Target, the bacterial HTH-type transcriptional regulator NsrR: MNLTRFSDYSLRILLYVALQPDNELSNIESISRVYRISNHHLVKVVHELGKLGYLKTVRGRSGGIRLAKPPEEICIGEVIRHTEDNWNLVECFDEENGFCILNPVCRLKGVFSEALRAYLEVLDKYTLADLIVNRQALQKQFELPLS

Starting design, a 94-residue minibinder: GSEEEEDELYERVFEELVRRYGREAANLVLLLIARYPTDEQFDAMEEIMREQDLDALMELRAIMLDNVDEEGEFLLEELSEEMREELREYRRRR

Predicted complex (target, then binder):
């Protein structure tokens, strides 16, 4: 199972923005340089994360991007649910286009449903704050001021 | 165009904005494109990018900085066309 590009980039952006020193804003070019993700993709992802309420764009000449809420309130499992909207691990999860002759009695669908719940339950244990506890090591990788 | 063509277009426009207007201004253009609340407004900004209309992007940036917030319901199509017309007139006077 692979996360989508949107989910992957969303998590990367949230990490980078969270590691800025207090009151410092991020810009798209800096994120693009650090992750080698095109400006085109980043503009789109920042737009979507703004709509989802994870990022806020600040206006003005010194404008930029910051988290819309504290990293302690950003649940990783919730981010993934918002940025992934197709959880069809197997064909029988697809209610519109899936077919399985075993569906009424199939235990395999139940096993995969349990696995998916466990996957999301693990992610639900973590917030963005938990991912940045090694702040200085991450800041060094991003070439950000240590704080 | 293809995803790769759109990526290259964005990079060309961004680097030219940096060259002509400075890095701060170029980064604000990217931010302004990303901030639009509706997909229709976002798509309109991407159309201006596809035309590589750098002066239009900078004028729109200035107008947007003066008229932000609740003015996000600005008719981007009208602003884009006005700016395109200004650039066409400028080019005709070469």

The site on NsrR centers on a helical stretch from N39 to K51, where V43 and V46 sit among histidines and charged side chains. Nearby are I28 and E29, with R5 at one edge, plus two strands joined by a glycine-rich loop carrying R59 and R61. Every structure and binding change here comes from computation, and none has been measured.

We begin with R23W in binder helix 2, where the arginine lies against target E29 and forms a salt bridge with it. Computed against the parent (the best design so far, here the starting one), R23W is strongly negative for binding. The variant has no reliable predicted pose. Tryptophan cannot pair with a carboxylate as arginine does, so the lost charge is a suspect, though bulk could also matter.

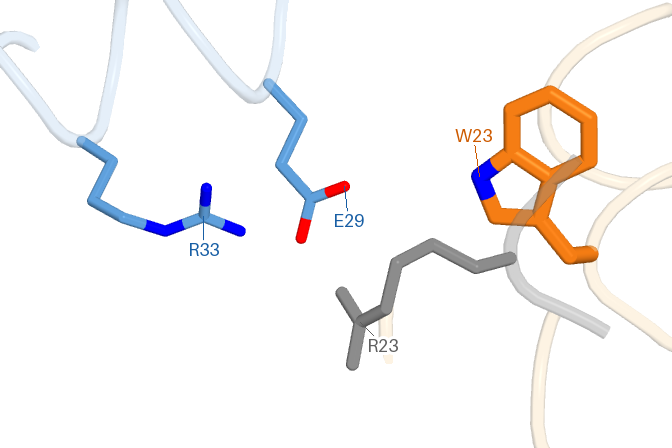
R23W overlaid on the parent's pose, with the old side chain in gray, the new one in orange, and target E29 and R33 in blue. In every panel, a dashed line is a polar contact in that particular model; the text goes by what most predictions agree on, which may be fewer bonds.

N27D is one turn along the same helix. Binder N27 touches the target's own N27 and hydrogen-bonds to target E29, including its backbone. The substitution greatly weakens predicted binding, and the complex can no longer be modelled with confidence. Aspartate is about the same size, so the likely trouble is trading a hydrogen-bond donor for a negative charge beside a glutamate.

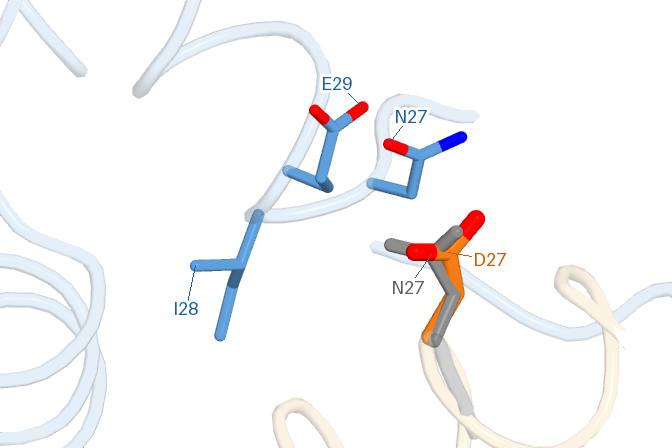
Binder N27D with target N27, I28 and E29.

R23N replaces the salt-bridge partner of target E29 with a small, neutral amide. Swapped into the parent, it is predicted to impair binding severely, again without a dependable pose. Since a large aromatic and a small polar residue both fail, the arginine's charge and reach are probably what count.

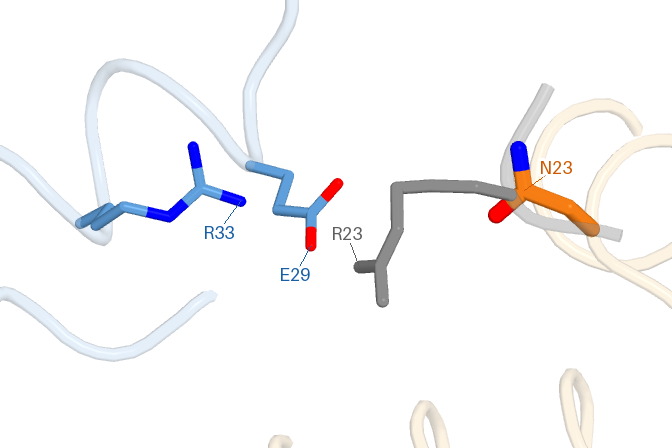
R23N overlaid on the parent's pose, beside target E29 and R33.

In helix 1, Y10Q replaces a tyrosine resting on target H40 and V43. This is likely a much poorer binder than the parent. Its placement is too uncertain to read contacts from, but a flexible glutamine presumably cannot cover a histidine and a valine as a broad ring does.

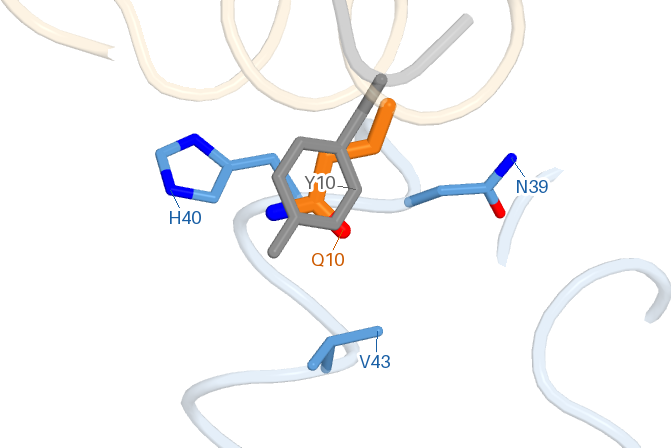
Y10Q overlaid on the parent's pose, with target N39, H40 and V43.

P37M sits in the loop between binder helices 2 and 3, where the proline only grazes target H47 and K51. Honestly, the mutant looks like a large improvement in the prediction, and it becomes the parent. The methionine itself just brushes H47. Elsewhere, binder R35 gains a hydrogen bond to the backbone of target T57, binder E46 a salt bridge to target K44, and binder E73 a contact with target R59. Meanwhile binder E6, Y36 and V68 lose contacts with target H40, H47 and R59, respectively. My reading is that removing proline's backbone constraint lets the helices settle differently on the target.

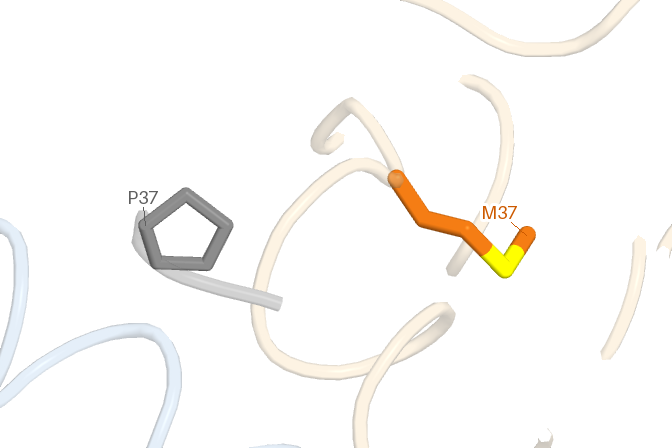
P37M with the previous binder overlaid on the new pose and no target residue near enough to draw.

A34H changes a helix 2 alanine that nestles against target V43 and V46 while its backbone hydrogen-bonds to H47. The likely effect is that binding gets much weaker. The histidine contacts target I28 and V43, and the binder adopts a different pose, which suggests that the original arrangement has no room for the ring.

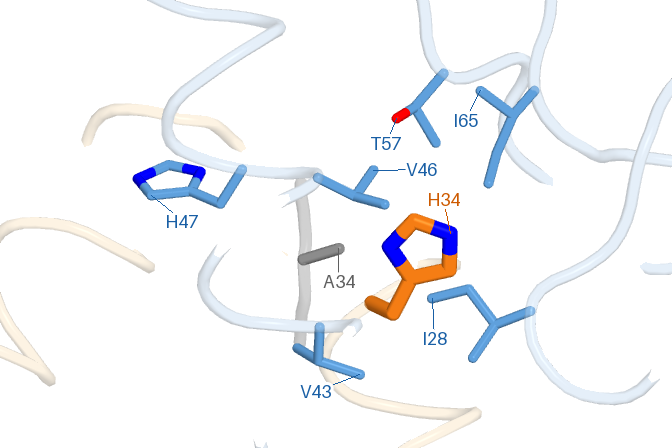
A34H among target I28, V43, V46, H47, T57 and I65.

E24R reverses the charge of a helix 2 residue lying against target R61. Relative to the parent, the computed result is negative for binding. The new arginine still touches R61, so the cost plausibly comes from giving up a complementary charge beside that loop.

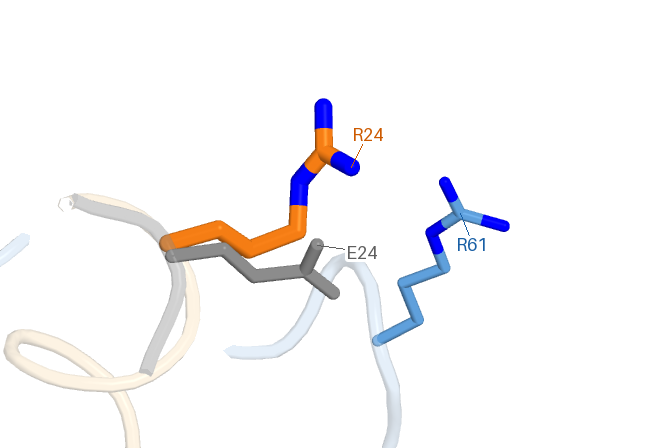
E24R next to target R61.

The next step is F42L in helix 3, whose phenylalanine spans target V43, K44 and H47. It weakens predicted binding. Leucine keeps only a glancing contact with K44, so being hydrophobic is apparently not enough without the ring's reach and area.

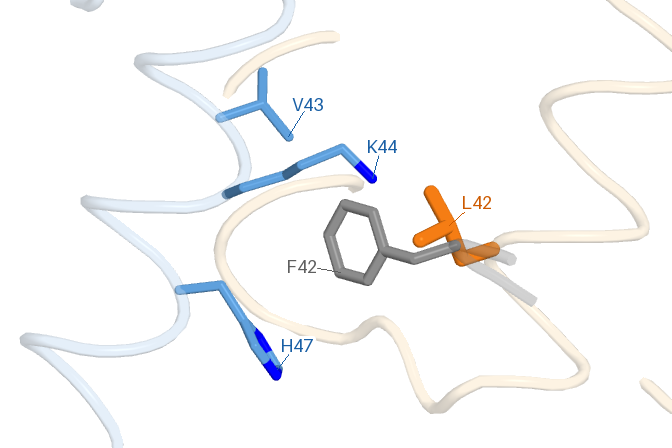
F42L facing target V43, K44 and H47.

F42V puts a beta-branched residue in place of the same ring over target V43, K44 and H47. In the parent background, this change sharply impairs modelled binding. Valine hardly reaches K44, and new contacts from binder E6, Y10 and N27 to target H40, N39 and the E29 backbone do not compensate. Valine is shorter than leucine and less suited to a helix, which may explain the larger penalty.

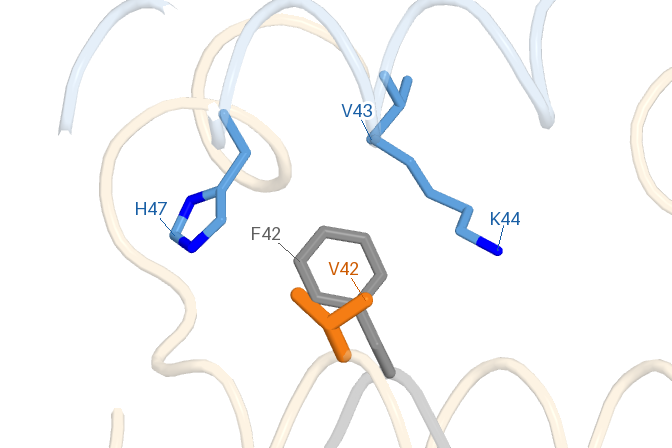
F42V facing target V43, K44 and H47.

Back in helix 1, D7T replaces an aspartate that touches and hydrogen-bonds to target S38. The prediction is a poorer binder than the parent. Threonine only skims S38 and the hydrogen bond is gone. That serine lies just before a target helix begins, a setting that often suits a carboxylate, and a short hydroxyl side chain seems an inadequate replacement.

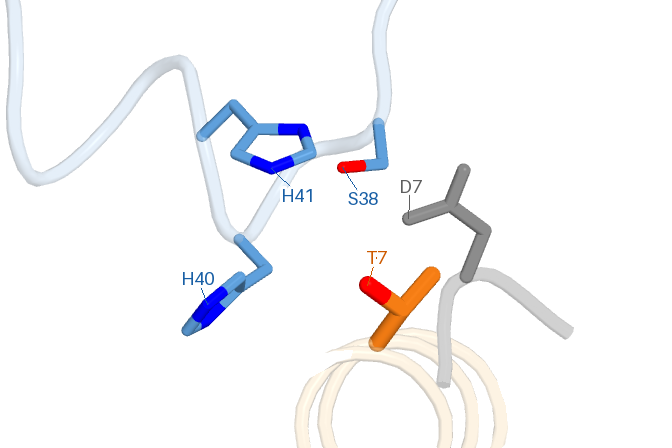
D7T with target S38, H40 and H41.

A34Y returns to the alanine against target V43 and V46, with its backbone bond to H47. As modelled, the mutant looks like a big step backward. Tyrosine reaches target I28, V43 and I65, but the pose changes, as it does with histidine. Both rings lose the V46 contact and the H47 bond, so a small side chain is probably what lets helix 2 sit close.

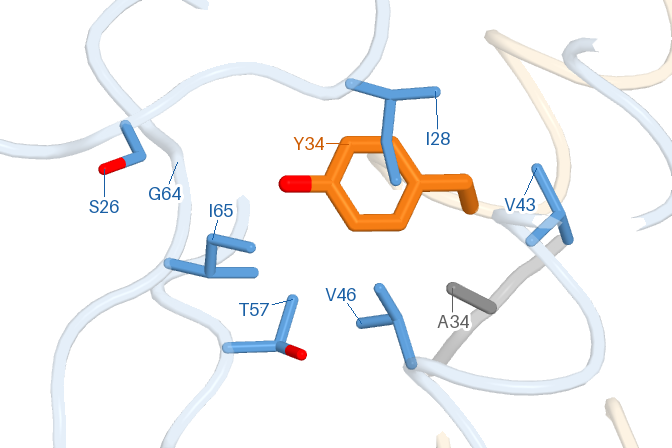
A34Y among target residues including I28, V43, V46 and I65.

F42R offers a long, charged side chain in place of the ring covering target V43, K44 and H47. The expected effect is weaker binding. Arginine lies against K44 alone, bringing two positive residues together. Binder E6 and Y10 gain contacts with target H40 and N39, but the salt bridges from binder D39 and E46 to target K51 and K44 disappear, as does the contact of binder E73 with target R59. All three replacements for F42 give up its contacts with V43 and H47, the likeliest shared cause.

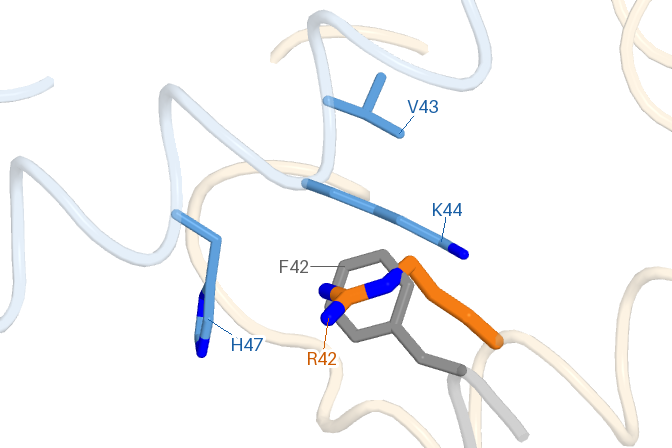
F42R facing target V43, K44 and H47.

L31F enlarges a helix 2 leucine that sits on target T57, G63 and G64. Computed against the parent, it comes out negative for binding. Phenylalanine touches the same residues, so the contacts do not explain the result. Perhaps a rigid ring fits this glycine-lined surface less well.

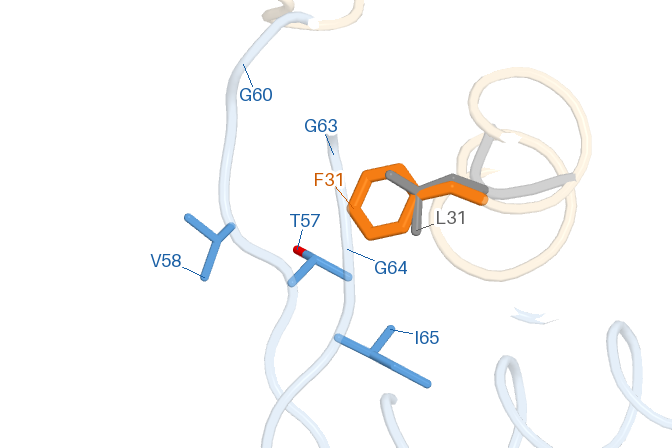
L31F beside target T57, V58, G60, G63, G64 and I65.

V68I adds one carbon to a binder loop residue in marginal contact with target R61. It strengthens predicted binding and joins P37M in the new parent. The isoleucine makes no consistent contact with the target. Binder D39 gains a hydrogen bond to target H47, and binder F74 comes against target R59, while binder E73 and R35 leave it. The benefit may be indirect, partly from separating the positive charges of R35 and R59.

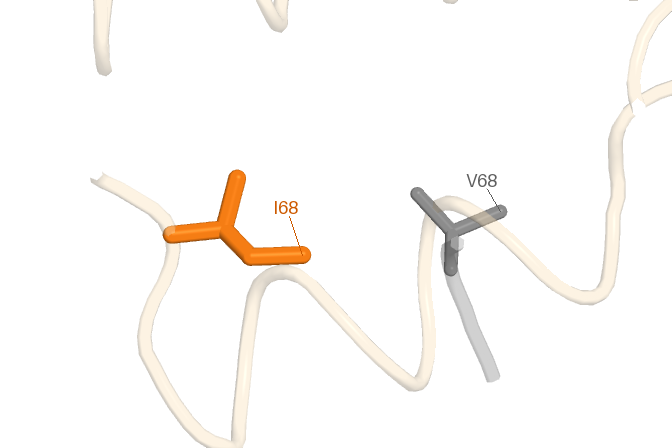
V68I with the previous binder overlaid on the new pose and no target residue near enough to draw.

E24M removes the charge from a glutamate that, in this parent, only lightly touches target R61 and S62. Swapped in, it is predicted to impair binding heavily. Methionine does lie against R61, and binder E3 gains contact with target H41. However, binder D7 and D39 lose hydrogen bonds to target H41 and H47, and binder L31 leaves target T57. Together with E24R, this suggests that negative charge near R61 matters more than direct contact, though the two are tested on different parents.

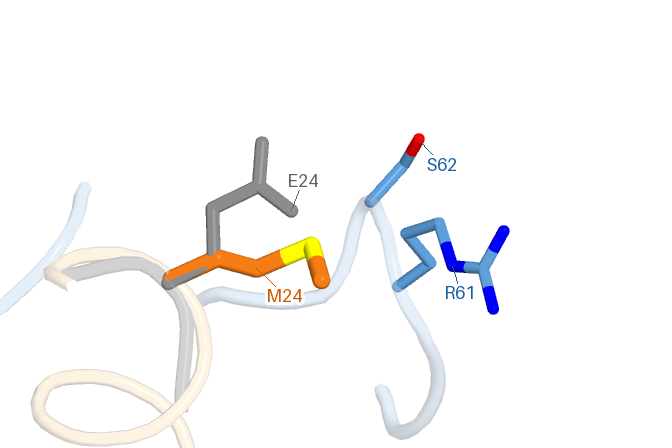
E24M next to target R61 and S62.

In helix 5, L75A shortens a leucine resting on target R59. The variant is likely a far poorer binder than the parent. Alanine has no lasting target contact, and binder R35 is back beside R59. At target H47, a hydrogen bond from the backbone of binder M37 appears while the one from binder D39 goes. The leucine probably supports the aliphatic part of R59 and helps keep it away from R35.

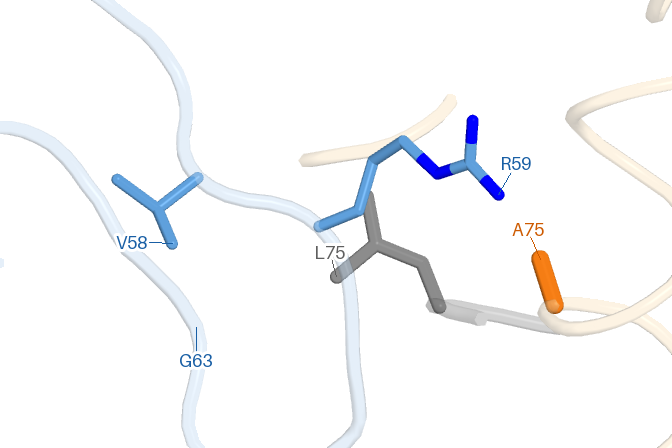
L75A with target V58, R59 and G63.

The best design overall carries P37M and V68I, and is predicted to bind far better than the start, with a confidently modelled interface: GSEEEEDELYERVFEELVRRYGREAANLVLLLIARYMTDEQFDAMEEIMREQDLDALMELRAIMLDNIDEEGEFLLEELSEEMREELREYRRRR

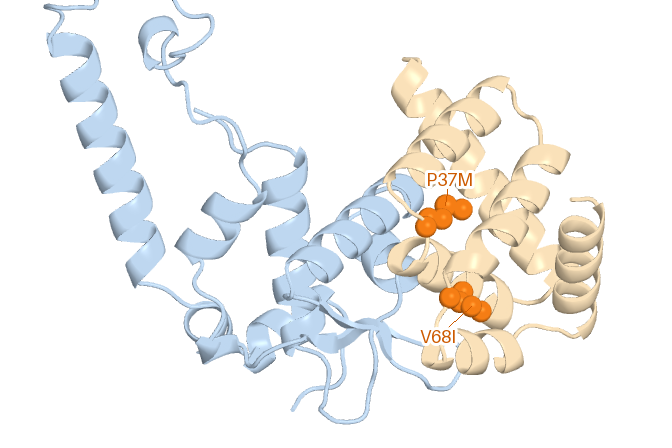
The final complex, with the target in pale blue, the binder in pale orange, and the P37M and V68I side chains as orange spheres.

So the predictions favor a close hydrophobic fit around target V43. On the binder, that means aromatic rings at Y10 for target H40 and at F42 for target V43, K44 and H47, with a small residue at A34. Binder L30 and I33 also cover this patch, though neither is varied here. Around it, they favor specific polar partners: binder R23 and the hydrogen-bond donor N27 for target E29, and binder D7 for target S38. Along the target's strands and arginine-bearing loop, the preferred binder residues are an acid at 24 and leucines at 31 and 75.

The things to avoid in the binder are bulky rings at 31 or 34, an acid at 27, loss of charge at 7, 23 or 24, loss of the rings at 10 and 42, and trimming 75. Both predicted gains come from binder loop residues, M37 and I68, that have little or no contact with NsrR and seem to work by adjusting how the surrounding helices meet it.